The target is a lipocalin-like domain-containing protein from Colwelliaceae.

Target sequence: MFHREQLIGNWHRSEHLENENFSEYAQLFADGTFMFTFYTYNLDGSLIEEISELGDWGLVGDIHFTITKEAVENQQVYAADMEDEDNYQAYKIIKIDANEFSYQHLLSGESFTLSKVLPSANQN

Starting antibody Fv, with heavy and light chains each numbered sequentially: VH: EVQLVQSGAEVKKPGESLKISCKGSGYGFNYFAIGWVRQMPGKGLEWMGDIYPVESEIYYSEKFKVQVTISADKSISTAYLQWSSLKASDTAMYYCARIGSPLLGQFDYWGQGTLVTVSS VL: DIVMTQTPLSLSVTPGQPASISCRSSQSVLNEFGRNSLHWYLQKPGQSPQLLIYEVLNRFEGVPDRFSGSGSGTDFTLKISRVEAEDVGVYYCMQAVQLPYTFGQGTKVEIK

Every structure and every effect on binding described here comes from computation, not from measurement.

## Variant 1: heavy 98

Heavy Arg98→Gln leaves predicted binding about the same. In CDR-H3, the arginine only grazes target Gln75, and the glutamine makes no lasting contact, while heavy Tyr109 comes to rest against that target residue. The starting design remains the template, the best design so far and the basis for each comparison.

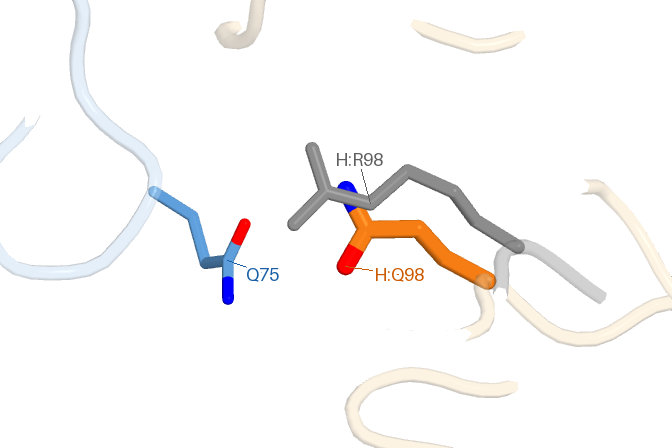
Heavy Arg98→Gln is shown near target Gln75, with the old side chain gray, the new one orange and the target blue. Dashes in these pictures mark polar contacts in a single prediction; the text counts only contacts that most of the models share.

## Variant 2: heavy 103

With heavy Leu103→Ile, also in CDR-H3, the design is predicted to bind much like the template, which stays. Leucine lies against target His12 and Tyr25, whereas isoleucine keeps only Tyr25. Heavy Tyr109 again picks up target Gln75. Touching target His12 from position 103 appears to matter little.

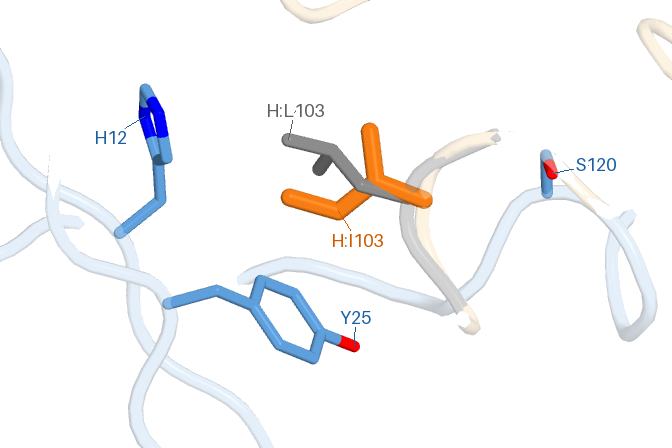
Heavy Leu103→Ile is shown with target His12, Tyr25 and Ser120.

## Variant 3: heavy 32 and light 57

The variant combining heavy Phe32→Leu and light Leu57→Ser is predicted to bind far more weakly and is dropped. In the template, heavy Phe32 in CDR-H1 meets target Met35, and light Leu57 in CDR-L2 meets target Gly45. Both changes remove nonpolar surface, which may explain the loss. However, the variant cannot be placed reliably on the target, so its contacts are unknown and neither change can be singled out.

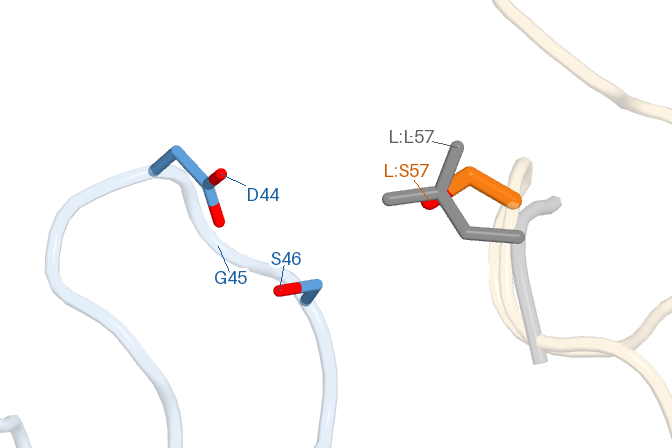
Light Leu57→Ser is shown with target Asp44, Gly45 and Ser46.

## Variant 4: heavy 103 and light 54

Heavy Leu103→Ala together with light Tyr54→Thr makes no clear difference to predicted binding. Alanine still touches target Tyr25 but loses His12. The light framework threonine gives up the tyrosine's contact with target Leu47, and heavy Glu55 leaves target Phe29. These contacts seem dispensable in this setting, and the template is unchanged.

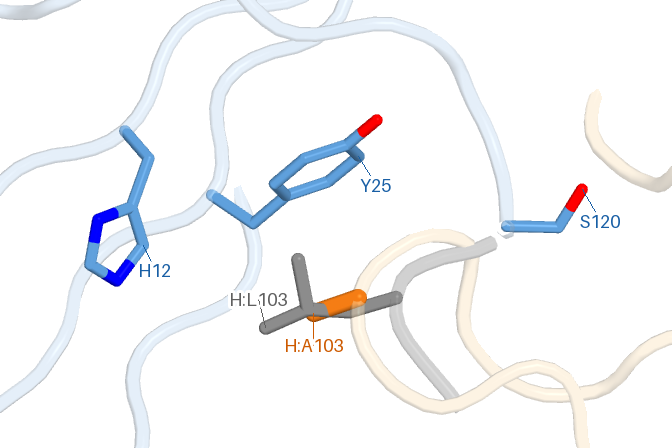
Heavy Leu103→Ala appears beside target His12, Tyr25 and Ser120.

## Variant 5: heavy 103

With heavy Leu103→Met, the design is predicted to bind far more tightly. Where leucine touches target His12 and Tyr25, methionine lies against target Ser23, Tyr25, Tyr39 and Tyr41. Light Phe33 also gains contact with target Tyr25.

Methionine is unbranched and flexible, and its polarizable sulfur interacts well with aromatic rings. It probably fits this tyrosine-rich stretch of strands in a way that the shorter leucine, isoleucine and alanine cannot. This variant becomes the template.

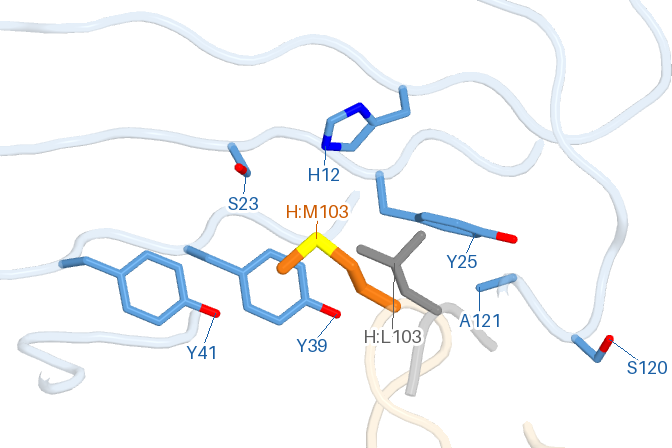
Heavy Leu103→Met is shown among target His12, Ser23, Tyr25, Tyr39 and Tyr41.

## Variant 6: heavy 52 and 107

Heavy Tyr52→Phe and heavy Phe107→Tyr give a design predicted to bind more tightly. The first change removes a hydroxyl from CDR-H2, and the second adds one to CDR-H3. Heavy Tyr52 only brushes target Ser120, and neither its replacement nor either residue at heavy 107 holds a contact with the target. The contacts do not explain the gain. Both changes enter the template.

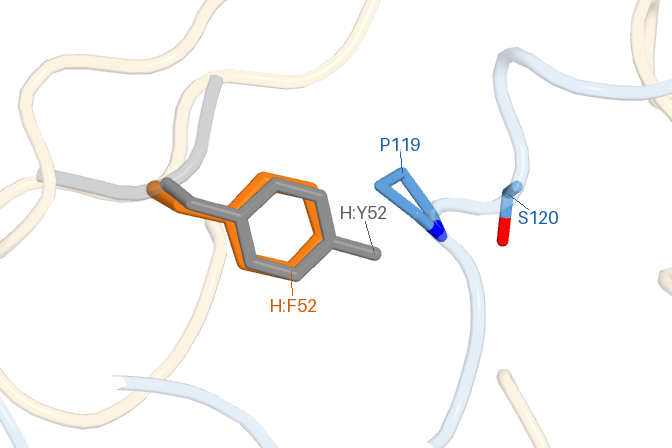
Heavy Tyr52→Phe is shown near target Pro119 and Ser120.

## Variant 7: light 54 and 57

Predicted binding holds level with light Tyr54→Phe and light Leu57→Phe. Either ring at light 54 rests on target Leu47, so that contact does not need the hydroxyl. At light 57, leucine touches target Gly45 and Ser46, while phenylalanine merely skims Asp44 and Gly45. Extra bulk seems to offer nothing against this target loop, and neither change is kept.

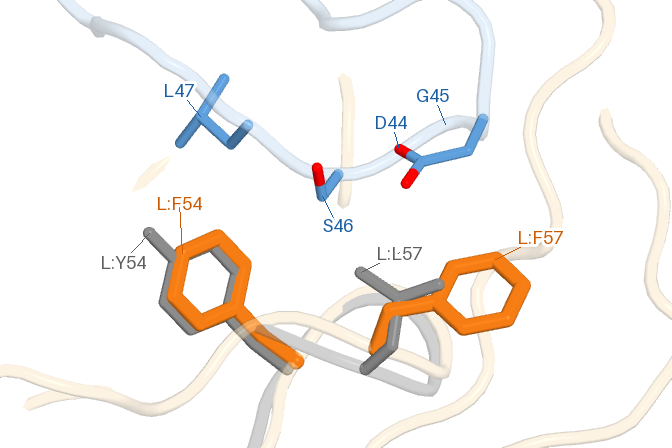
Light Tyr54→Phe and Leu57→Phe are shown along target Asp44, Gly45, Ser46 and Leu47.

## Variant 8: heavy 31 and light 33

Pairing heavy Tyr31→Trp with light Phe33→Val yields a variant predicted to bind more weakly. In CDR-H1, tryptophan keeps the tyrosine's contacts with target Phe29, Thr33 and Leu54 and adds Met35, but loses the hydrogen bond to Thr33. In CDR-L1, valine keeps target His12 and Val117 but no longer reaches Tyr25.

Either loss could be responsible. New contacts from light Glu32 to target Val117, Leu118 and Gln123 apparently do not compensate, and the template stands.

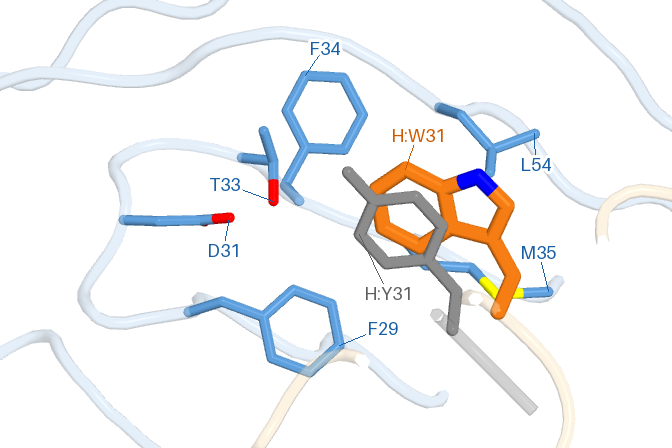
Heavy Tyr31→Trp is shown with target Phe29, Thr33, Met35 and Leu54.

## Variant 9: heavy 54 and 103

With heavy Val54→Leu and heavy Met103→Ile, the design is predicted to bind more weakly and is set aside. Both residues at heavy 54, in CDR-H2, touch target Phe29. Isoleucine retains target Tyr25 and Tyr39 but loses Ser23, Tyr41 and the hydrogen bond from its own backbone to Tyr39. Elsewhere, heavy Tyr59 gains target Gln123 and light Asn58 loses target Ser46. Removing methionine is the likelier cause, though this pair does not isolate it.

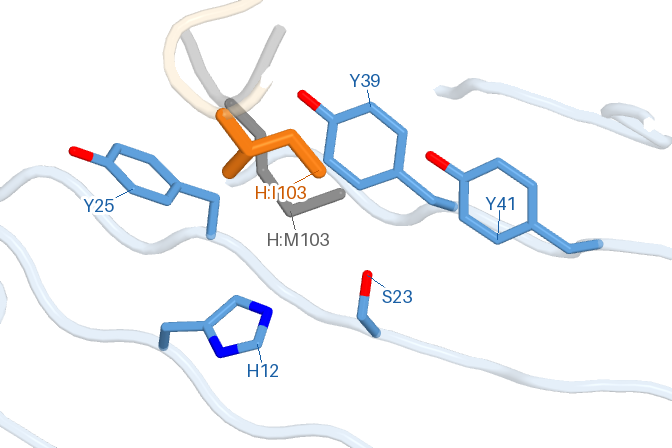
Heavy Met103→Ile is shown with target Ser23, Tyr25, Tyr39 and Tyr41.

## Variant 10: light 55

The light Glu55→Met variant is predicted to bind more weakly. This CDR-L2 glutamate lies against target Tyr41 and hydrogen-bonds to it, while methionine finds no stable partner. Light Arg35 and Leu57 also lose their contacts with target Gly45. A carboxylate is a good acceptor for a tyrosine hydroxyl, and it may also help position its neighbors. The template keeps glutamate.

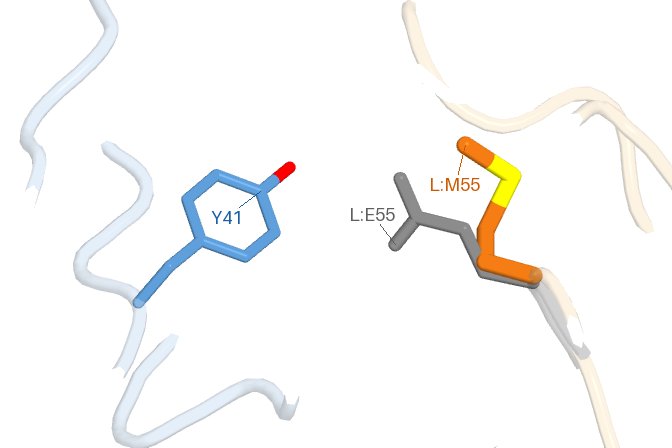
Light Glu55→Met appears beside target Tyr41.

## Variant 11: heavy 33 and 98

Heavy Ala33→Trp plus heavy Arg98→Gln produces a design predicted to bind more tightly. In CDR-H1, alanine has no regular contact with the target, but tryptophan reaches target Pro119. At heavy 98, both arginine and glutamine hydrogen-bond to target Gln75. Heavy Phe52 gains target Phe29, heavy Pro102 gains target Met35, and heavy Glu55 bonds to the backbone of target Ala30. In exchange, target Tyr41 loses its contact with heavy Met103 and its hydrogen bond to light Glu55, and light Leu57 leaves target Gly45.

Aromatic faces stack well on proline, and Arg98→Gln alone is neutral in variant 1. Tryptophan is therefore a plausible source of the gain, although it is not tested alone. Both changes join the template.

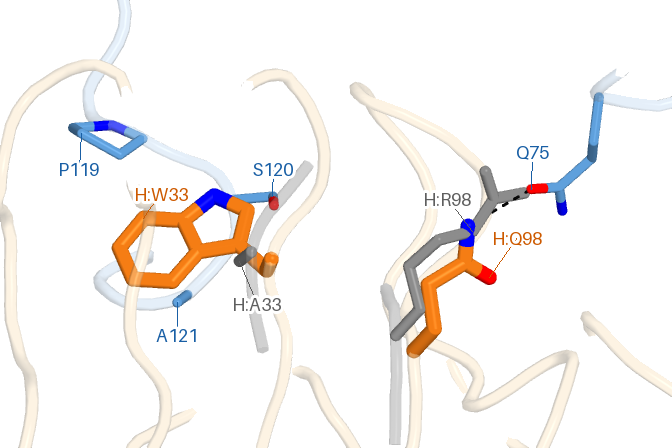
Heavy Ala33→Trp and Arg98→Gln are shown with target Gln75, Pro119, Ser120 and Ala121.

## Variant 12: heavy 101 and light 61

Carrying heavy Ser101→Phe and light Glu61→Ile, this variant is predicted to bind far more weakly. The CDR-H3 serine hydrogen-bonds to target Tyr39 and Glu50, whereas phenylalanine only presses against Thr37 and Glu50. Heavy Met103 loses target Ser23 and its backbone bond to Tyr39, and light Arg35 loses its bond to target Tyr41.

In CDR-L2, isoleucine touches target Asn74 and Gln75, where glutamate has no lasting contact. A bulky ring at heavy 101 probably disrupts a polar network, but the light change may contribute. Neither is kept.

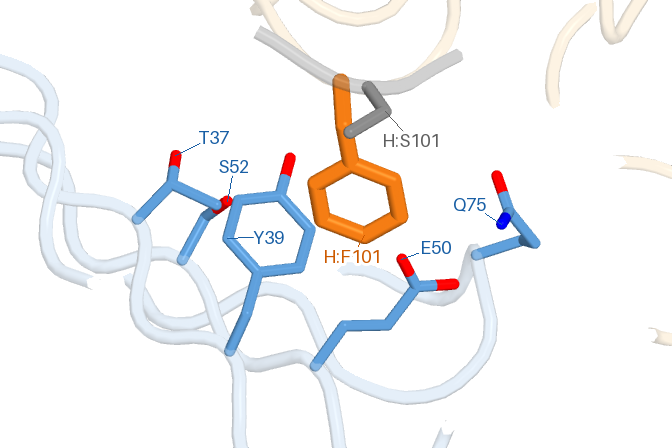
Heavy Ser101→Phe is shown with target Thr37, Tyr39 and Glu50.

## Variant 13: heavy 103 and light 97

When heavy Met103→Ile accompanies light Val97→Ala, the design is predicted to bind far more weakly. Isoleucine again loses target Ser23 and the backbone bond to Tyr39. Heavy Ser101 also loses its bond to target Glu50, and heavy Pro102 leaves target Met35 and Thr37. In CDR-L3, alanine gives up only a faint touch on target Gln123. This suggests a disturbed CDR-H3, without excluding a cost from the light change. The template stays.

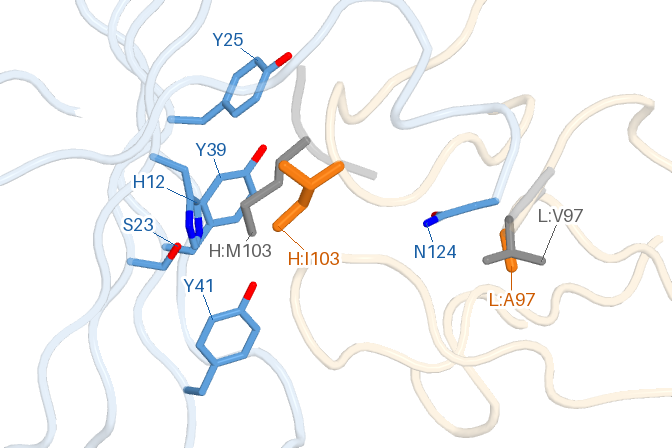
Heavy Met103→Ile and light Val97→Ala are shown with target Ser23, Tyr25, Tyr39 and Asn124.

## Variant 14: heavy 103 and light 33

Heavy Met103→Phe with light Phe33→Asn is predicted to bind about as well as the template. The new phenylalanine keeps target Tyr25 but trades Ser23 and Tyr39 for Asn10, Gln27, Pro119 and Ser120. The asparagine replaces packing against target His12, Tyr25 and Val117 with a hydrogen bond to Tyr25. Target Tyr39 now bonds to the backbone of heavy Pro102 and no longer to heavy Ser101. Gains and losses seem to balance, and the changes are not carried forward.

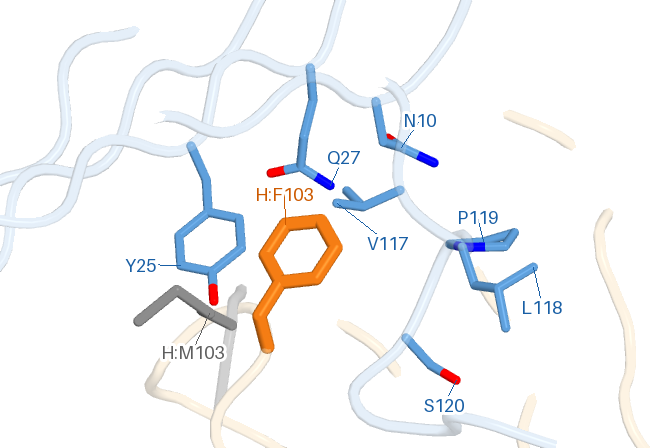
Heavy Met103→Phe is shown among target Asn10, Tyr25, Gln27, Pro119 and Ser120.

## Variant 15: light 99

Light Leu99→Trp leaves predicted binding essentially unchanged. This CDR-L3 position trades contact with target Ala121 for Pro119 and Gln123. The larger ring appears to gain no advantage on the target's C-terminal tail, and the template keeps leucine.

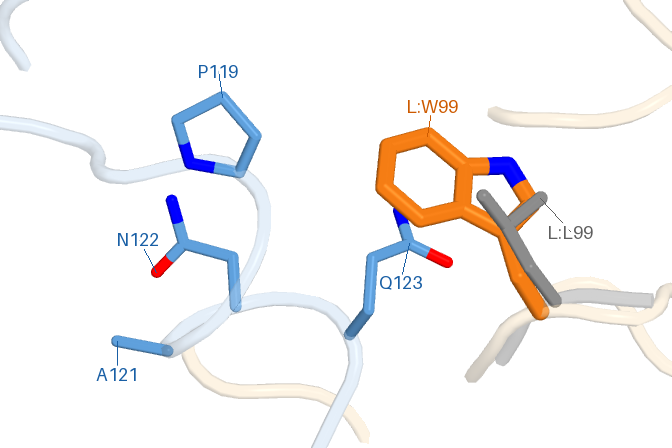
Light Leu99→Trp is shown with target Pro119, Ala121, Asn122 and Gln123.

## The final design and what the target favors

Variant 11 is the best overall and is predicted to bind far more tightly than the start. It carries heavy Ala33→Trp, Tyr52→Phe, Arg98→Gln, Leu103→Met and Phe107→Tyr, and its interface is modelled with confidence.

Final sequence: VH: EVQLVQSGAEVKKPGESLKISCKGSGYGFNYFWIGWVRQMPGKGLEWMGDIFPVESEIYYSEKFKVQVTISADKSISTAYLQWSSLKASDTAMYYCAQIGSPMLGQYDYWGQGTLVTVSS VL: DIVMTQTPLSLSVTPGQPASISCRSSQSVLNEFGRNSLHWYLQKPGQSPQLLIYEVLNRFEGVPDRFSGSGSGTDFTLKISRVEAEDVGVYYCMQAVQLPYTFGQGTKVEIK

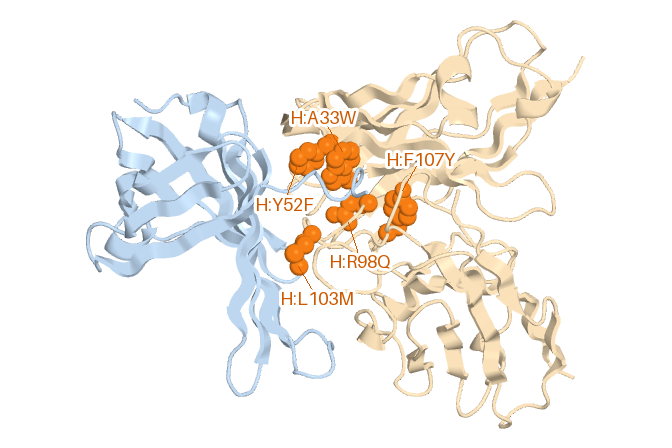
The final complex is shown with the target pale blue, the binder pale orange and the side chains that differ from the start as orange spheres.

The predictions favor a CDR-H3 fitted to the target's tyrosine-rich strands. That means a small polar serine at heavy 101 for target Tyr39 and Glu50, and a flexible methionine at heavy 103 for target Ser23, Tyr25 and Tyr39, with heavy Pro102 packed between them. Phenylalanine at heavy 103 does as well in the one pairing tested, with light Asn33.

Around this center, the favored design uses aromatic rings: heavy Tyr31 on target Phe29 and Thr33, heavy Phe32 on target Met35, heavy Trp33 on target Pro119, and light Phe33 on target His12, Tyr25 and Val117. Near target Tyr41, it keeps the charged light Arg35 and Glu55, even though the glutamate's hydrogen bond is absent from the final model. Light 54 and 99 tolerate the replacements tried.

The predictions argue against leucine, isoleucine or alanine at heavy 103, and against methionine at light 55. With less certainty, because the changes come in pairs, they also disfavor a bulky ring at heavy 101, smaller side chains at heavy 32 and light 57 together, and heavy Trp31 combined with light Val33.